# Fitting a minibinder to arsenate reductase

How does a small helical protein grip a surface that is both charged and greasy? This site on arsenate reductase from Campylobacterales mixes lysines and an arginine with hydrophobic side chains and exposed loop backbone. All structures and binding effects here are computed, and only experiments could confirm them.

Target sequence: MKLYGIINCGSVKKAMNFLDSRHIKYEFIDLKKQPPHIDKITSWVKKAGVDVVLNTKGMTYKKLSLAKENLTQEQKIQKMSEFPLLIKRPVIEYNENLIIGFDEIHYQNIFG

Starting binder: QDEEYDEFLDRVLTRFPRRIKREGADPERRREIGREIVAQEAARNPDNREVRRNREEVLEDLLEDFADQ

Predicted structure:
Amino acid sequence: MKLYGIINCGSVKKAMNFLDSRHIKYEFIDLKKQPPHIDKITSWVKKAGVDVVLNTKGMTYKKLSLAKENLTQEQKIQKMSEFPLLIKRPVIEYNENLIIGFDEIHYQNIFG
Amino acid sequence: QDEEYDEFLDRVLTRFPRRIKREGADPERRREIGREIVAQEAARNPDNREVRRNREEVLEDLLEDFADQ
């Protein structure tokens, strides 16, 4: 199981604490130090949808003024490859499944 | 469309770089500055759900975006 995020992010800390408390093993991948290749981001978007993967509520989206642009899905994928902080956190890859963001109830249903 | 949340982000993004240029030489000081600014701007709209839901992550994104500046 792989968990992508930024170590100091509140939602990532909550996810790691949840998994650690249940002794669930995972590999942590730092989105800035090991930015995902565009092929990986593309696979996430195909599985979950671009609106699920793209963080439109964050500071990076605002800083880049992306709300003023009429970006296609492919352009959004390209932006996320260039600016990994545009990716919602955490991203968990688990048994061909993709889990995006932290929701305690959702995590209880999956990991249980 | 949440104009209050958009304004919150605008004000934080305006104030933070100016403050760290003057006062924010080290990471702990930058975090203190970020917390202060985010808290002050969030207080302008204390009942706004998007501000409440996102303010912690906004702070962490802010610190990460400006880490090299």
């Amino acid at each position: 199981m792989k968990l992508y995020g930024i170590i100091n992010c509140g939602s990532v800390k909550k996810a790691m604490n949840f998994l650690d408390s249940r002794h669930i093993k995972y590999e942590f991948i730092d989105l800035k130090k090991q930015p995902p290749h565009i092929d990986k981001i593309t696979s996430w978007v195909k599985k979950a949808g671009v609106d699920v993967v793209l963080n439109t509520k964050g500071m990076t989206y605002k800083k880049l003024s992306l709300a003023k642009e009429n970006l296609t899905q492919e352009q959004k994928i390209q932006k996320m490859s260039e600016f990994p902080l545009l990716i919602k956190r955490p991203v968990i890859e688990y048994n061909e499944n993709l889990i995006i963001g932290f929701d305690e109830i959702h995590y209880q249903n999956i990991f249980g | 469309q949440d104009e209050e949340y958009d304004e919150f982000l605008d004000r934080v993004l305006t104030r933070f770089p100016r403050r760290i240029k003057r006062e924010g030489a080290d990471p702990e000081r930058r975090r203190e500055i970020g917390r202060e600014i985010v808290a002050q701007e969030a207080a302008r709209n204390p009942d706004n759900r998007e501000v409440r839901r996102n303010r912690e992550e906004v702070l962490e994104d802010l610190l990460e975006d400006f880490a090299d500046q």

Each mutant is built on the current lead, initially this 69-residue binder, and compared with it. Residues belong to the binder unless identified as the target's.

## D6→A + L13→Y + E57→D + E64→Q

Does binding survive these substitutions intact? No, it is predicted to weaken sharply. In the lead, D6, E57 and E64 form salt bridges with target K62, R89 and K32, while L13 rests against target M59. Lost charge and added bulk may both hurt, but the mutant cannot be placed reliably.

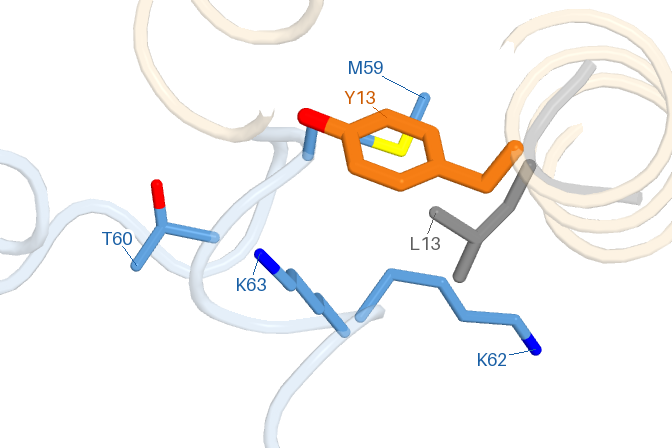
L13→Y is overlaid on the lead's pose near target M59, K62 and K63, with the old side chain gray, the new orange and the target's residues blue. Here and below, any dashes link polar atoms that lie close in one sampled model; only those that persist from model to model count as bonds in the text.

## V12→F + D61→S + L62→V

Would ordering this mutant give you a better binder? No, a much worse one is predicted. It resizes both V12 and L62, which touch target M59, and removes an acid paired with target R89. Its binding geometry is uncertain, and no single substitution can be blamed.

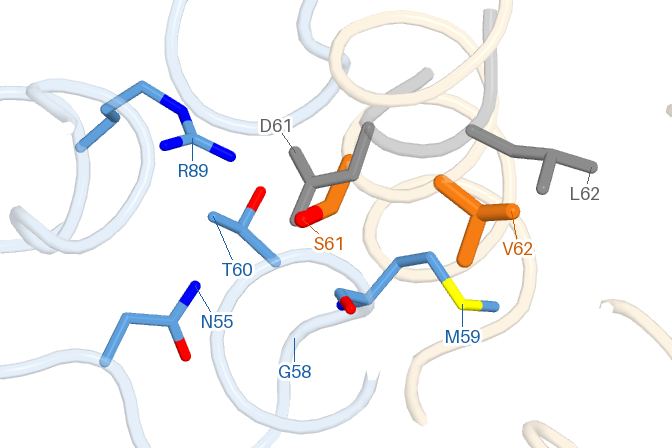
D61→S + L62→V is overlaid on the lead's pose near target M59, T60 and R89.

## Y5→F

Is Y5→F worth making? Probably not; binding is predicted to fall. The ring still lies against target K57 but lacks the hydroxyl that hydrogen-bonds to that residue's backbone. D6 also loses its salt bridge to target K62, and new contacts elsewhere apparently fail to compensate.

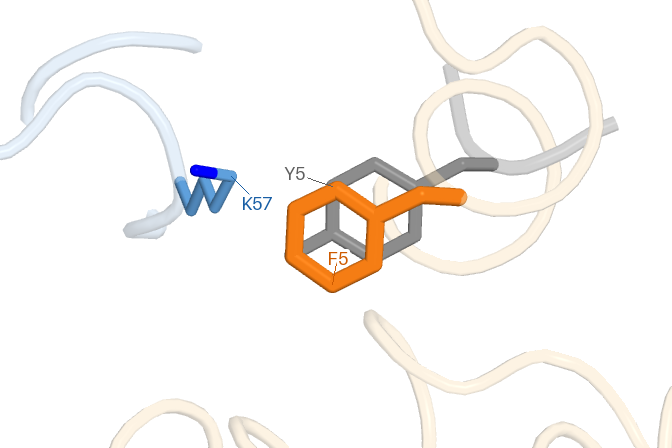
Y5→F appears beside target K57.

## D6→Y + L9→V + L13→D + F66→Q

What does this set do to the strength of the complex? It greatly weakens predicted binding, leaving no dependable pose. In the lead, D6, L9 and L13 on helix 1 all meet target K62. Losing a salt bridge and putting charge into a hydrophobic contact are plausible causes.

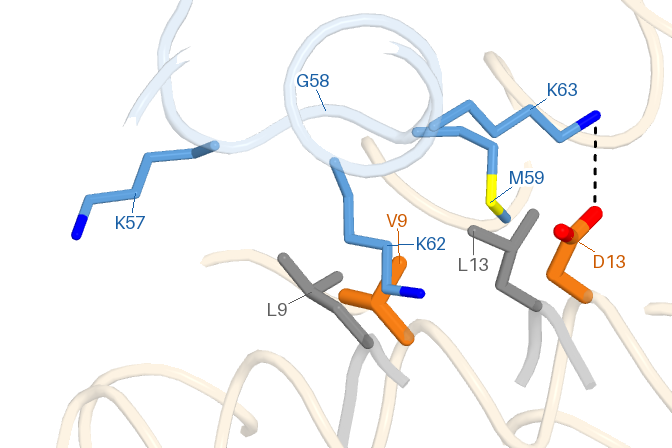
L9→V + L13→D appears with target M59, K62 and K63.

## L9→A + E50→H + E56→D

Does binding survive this trio intact? No, a steep drop is predicted. Alanine removes most of the side chain that L9 lays against target K62, whereas E50 and E56 only graze the target. That makes L9→A a suspect, though no reliable pose supports the inference.

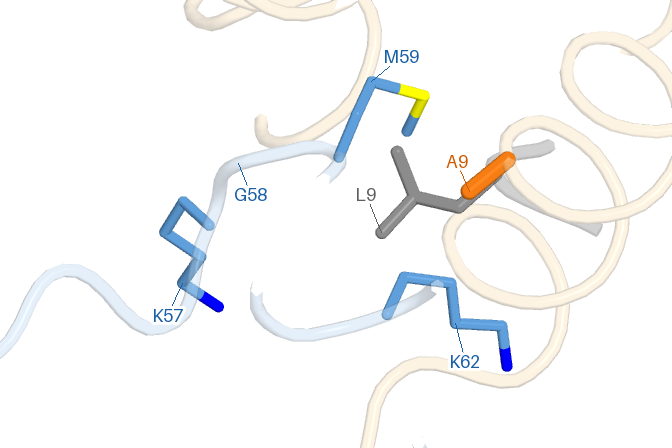
L9→A appears with target M59 and K62.

## D6→P + E57→K + E64→D

Would ordering this combination get you a better binder? No, the prediction is far worse, with no settled placement. Proline may disturb helix 1, lysine reverses a charge facing target R89, and the shorter D64 may struggle to reach target K32.

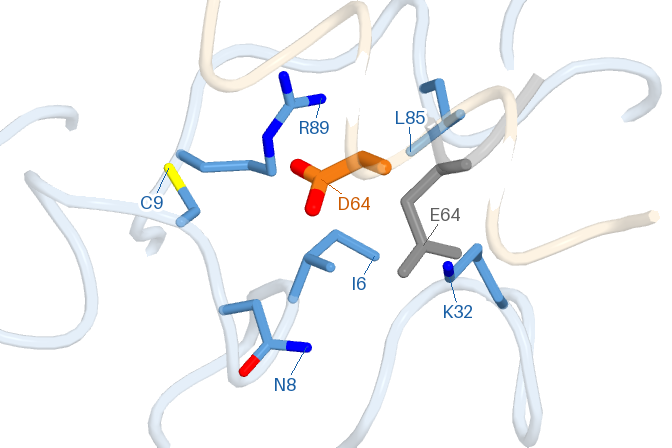
E64→D appears with target I6, K32 and L85.

## E60→D

Is E60→D worth a try? Probably, yes: a gain in binding is predicted. On helix 3, E60 lies against target N8 and C9. The shorter aspartate still touches target C9 and adds a hydrogen bond to the backbone of target G10, suggesting a better fit to this loop. E56 also gains a salt bridge to target K14. This mutant becomes the current lead.

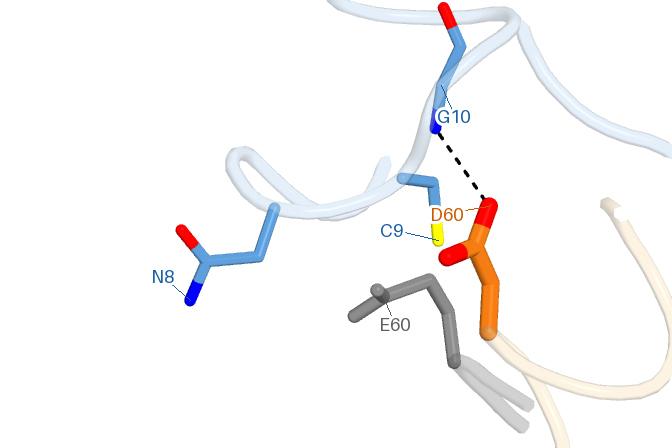
E60→D appears beside target N8, C9 and G10.

## L13→I

What does L13→I do to the strength of the complex? It is predicted to weaken it. Isoleucine keeps leucine's contacts with target M59 and K63 and adds target K62, so local contacts do not explain the drop. Farther away, D65 loses a hydrogen bond to target T60, which may contribute.

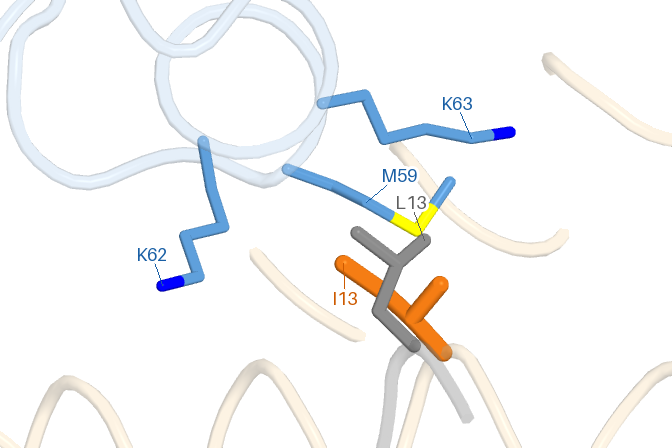
L13→I appears with target M59, K62 and K63.

## D60→S

Does binding survive D60→S intact? No, it weakens in the model. Serine only brushes target N8 and C9, and the bond to the backbone of target G10 disappears. E56 also parts from target K14.

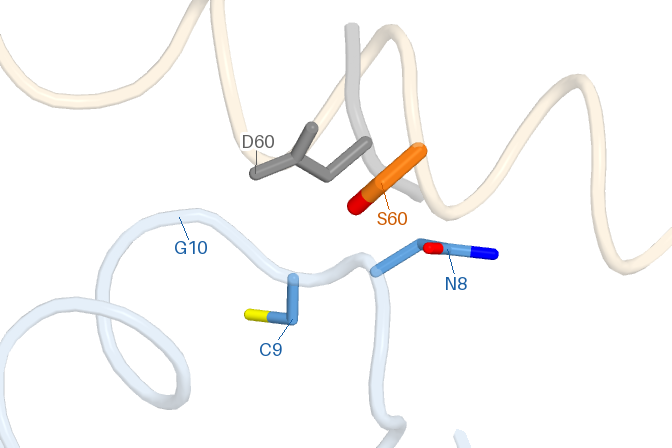
D60→S appears beside target N8, C9 and G10.

## E56→L + E57→L + D61→E

Would ordering this mutant improve on your binder? No, weaker binding is expected. E61 keeps the salt bridge to target R89 and adds hydrogen bonds to target N55, M59 and T60, while L57 meets target K57. However, L56 cannot pair with target K14, and removing acids near this positive surface may outweigh the gains.

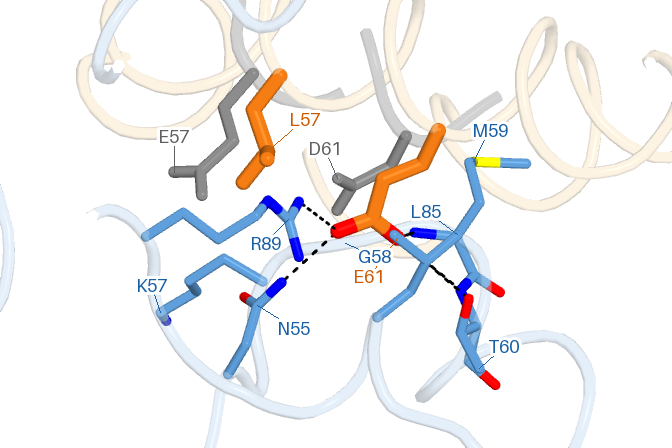
E57→L + D61→E appears with target N55, K57, M59, T60 and R89.

## D10→E + V38→F + E57→D + D65→L

Is this set worth making? Probably, yes; binding is predicted to rise. L65 trades aspartate's hydrogen bonds to target T60 for packing against target M59, T60 and K63, and D61 takes over bonding to that threonine. E10 loses the salt bridge to target K62, D57 only skims the target, and F38 makes no lasting contact. Leucine covering nonpolar surface is a plausible explanation, although it is not tested alone. All four substitutions enter the current lead.

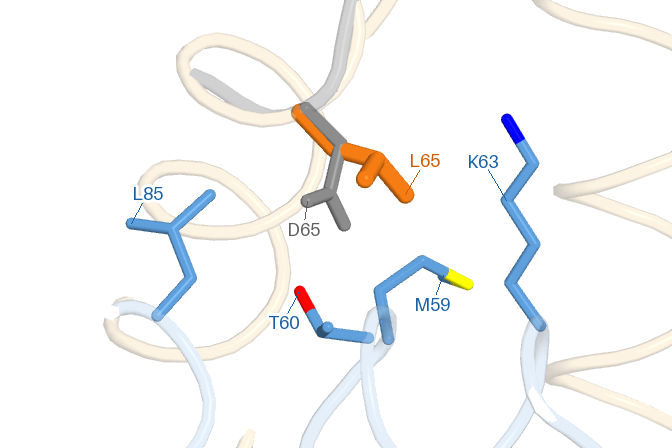
D65→L appears with target M59, T60, K63 and L85.

## Y5→H + P27→A + N45→F + D60→S

What do these substitutions do to the complex? They weaken it severely in the prediction. The hydrogen bonds from positions 5 and 60 to the backbone of target K57 and G10 both vanish, as does the bridge from E56 to target K14. S60 bonds to the backbone of target N8 instead, apparently a poor exchange. Positions 27 and 45 lie off the interface.

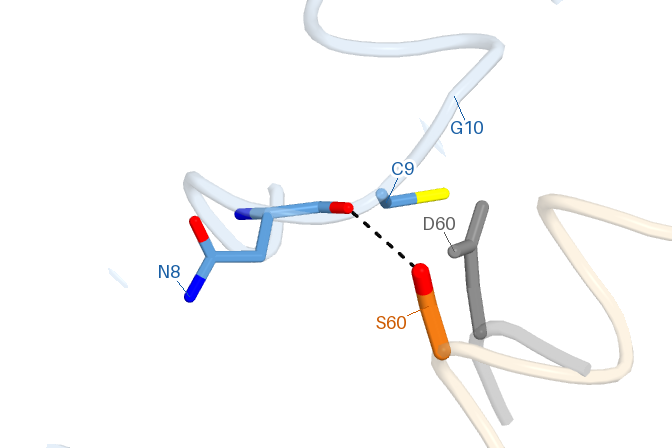
D60→S is shown with target N8, C9 and G10.

## P17→V + R30→K + P46→A

Does binding survive this trio intact? Yes, and it is predicted to improve. None of these positions steadily touches the target, before or after, so the effect seems indirect; replacing prolines may let the helices settle differently. E56 now rests on target G10, E64 hydrogen-bonds to target N8, and D68 pairs with target K32. This mutant becomes the current lead.

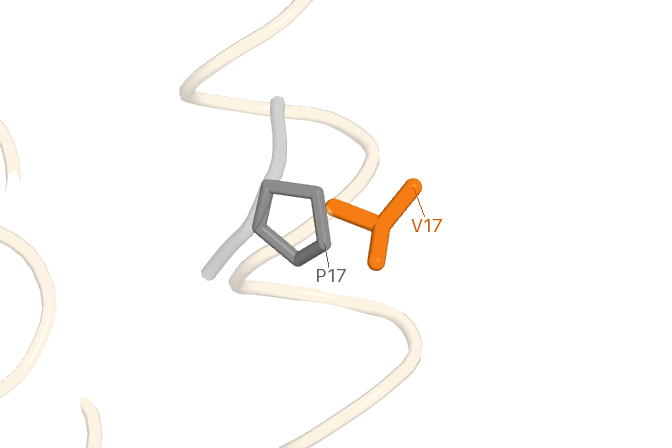
P17→V is shown with no target residue close enough to draw.

## E56→D + D57→Q + D60→E + L65→Q

Would ordering this set give you a better binder? No, a far worse one is predicted. E60 reaches target R89 but gives up the backbone bond to target G10. Q65 loses packing against target M59 and K63 and bonds to target T60, while D61's bonds to that residue disappear. New hydrogen bonds from Q57 seem insufficient to offset these losses.

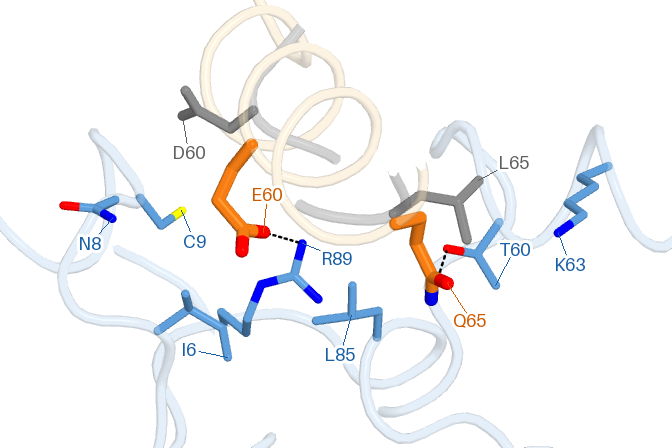
D60→E + L65→Q appears with target C9, T60, L85 and R89.

## D60→S

Is D60→S worth making in this newer lead? Probably not; predicted binding falls. Serine again loses the backbone bond to target G10. D57 picks up hydrogen bonds to target S11, but these apparently cannot replace what D60 supplies.

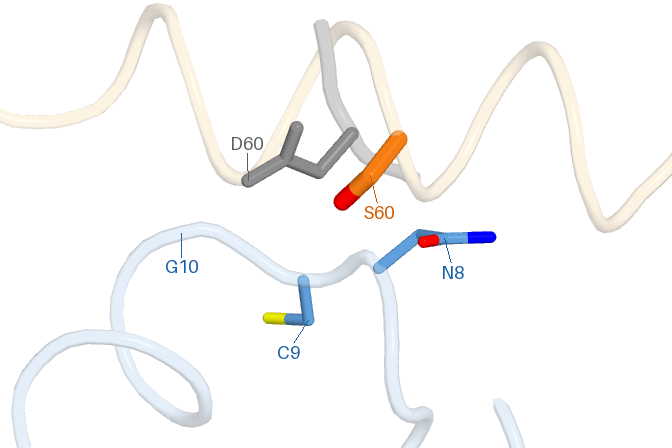
D60→S is drawn near target N8, C9 and G10.

## R49→D + E56→G + D60→E + L65→D

What does this combination do to the strength of the complex? A large loss is predicted. G56 cannot bridge to target K14, E60 misses the backbone of target G10, and position 49 stays off the interface. D65 swaps leucine's packing for a hydrogen bond to target T60, and D61 again loses its bonds there. Polar residues at 65 may compete with D61 for that partner.

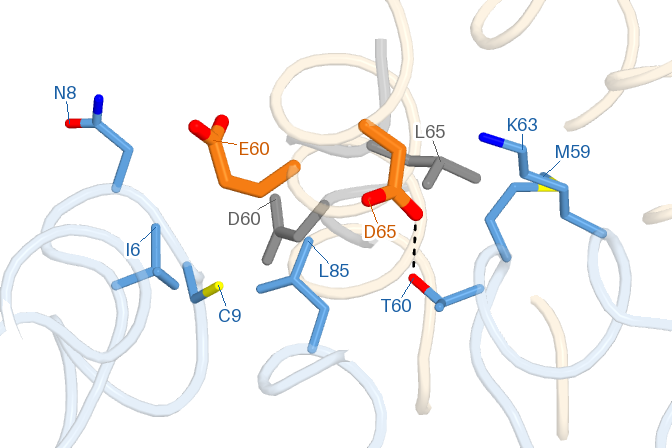
D60→E + L65→D appears with target N8, C9, M59 and T60.

## E10→D + G24→R + N45→F + E50→D

Does binding survive these substitutions intact? Yes, it is predicted to stay about the same. E10 pairs with target K62 in this lead, and D10 does likewise. D50 adds a salt bridge to target K57 with no net benefit to the mutant, while positions 24 and 45 make no steady contact. The current lead is retained.

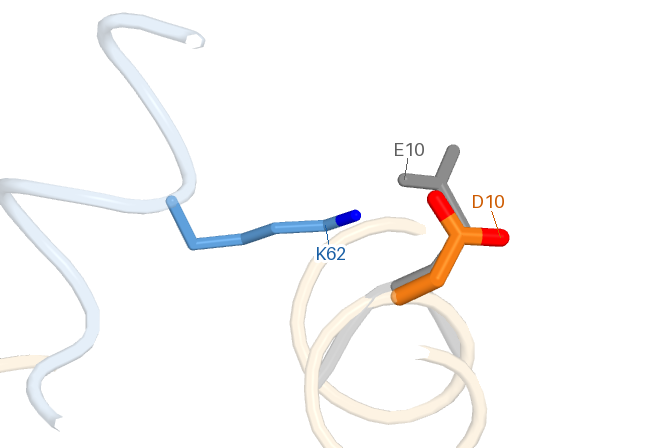
E10→D appears beside target K62.

## D61→S + E64→R + L65→A

Would ordering this mutant give you a better binder? No, it is predicted to be much worse and has no trustworthy pose. It removes the acid facing target R89, reverses the charge facing target K32 and trims away leucine's packing. Any of these could contribute.

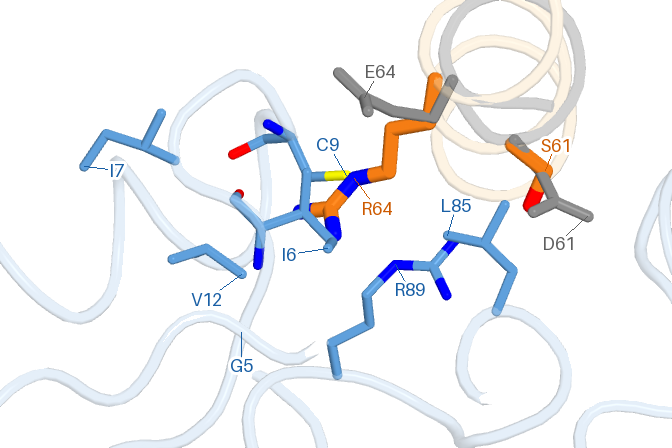
D61→S + E64→R is overlaid on the lead's pose near target I6, C9, L85 and R89.

## The resulting design

The best design carries D10→E + P17→V + R30→K + V38→F + P46→A + E57→D + E60→D + D65→L. It is predicted to bind far better than the starting binder, through a confidently modelled interface.

Final sequence: QDEEYDEFLERVLTRFVRRIKREGADPERKREIGREIFAQEAARNADNREVRRNREDVLDDLLELFADQ

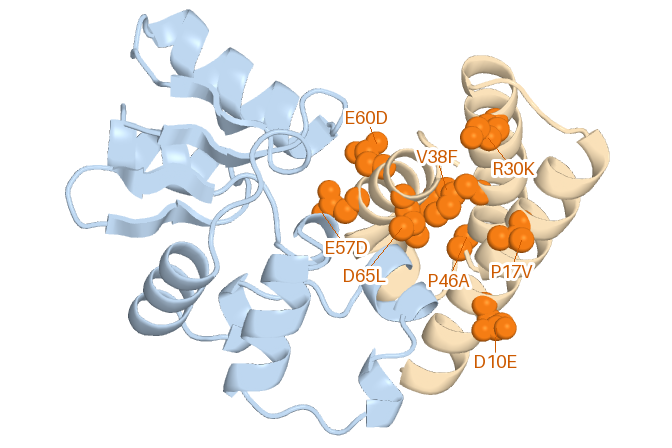
The final complex shows the target in pale blue and the binder in pale orange, with substituted side chains as orange spheres.

## What this target wants

The predictions favor well-placed acids on helix 3: E56 for target K14, D61 for target R89 and T60, and E64 and D68 for target K32. The clearest preference is aspartate at 60, which bonds to the backbone of target G10 and outperforms both glutamate and serine in single substitutions.

They also favor hydrophobic side chains around target M59, supplied by L9, V12, L13, L62 and L65. Leucine beats isoleucine at 13, while support for the others comes from contacts and combined substitutions. On helix 1, tyrosine is preferred at 5, where its hydroxyl reaches the backbone of target K57, and acids at 6 and 10 pair with target K62.

For predicted binding, avoid positive charge at 57 or 64, small or polar replacements in the hydrophobic patch, and loss of the backbone hydrogen bonds made by Y5 and D60.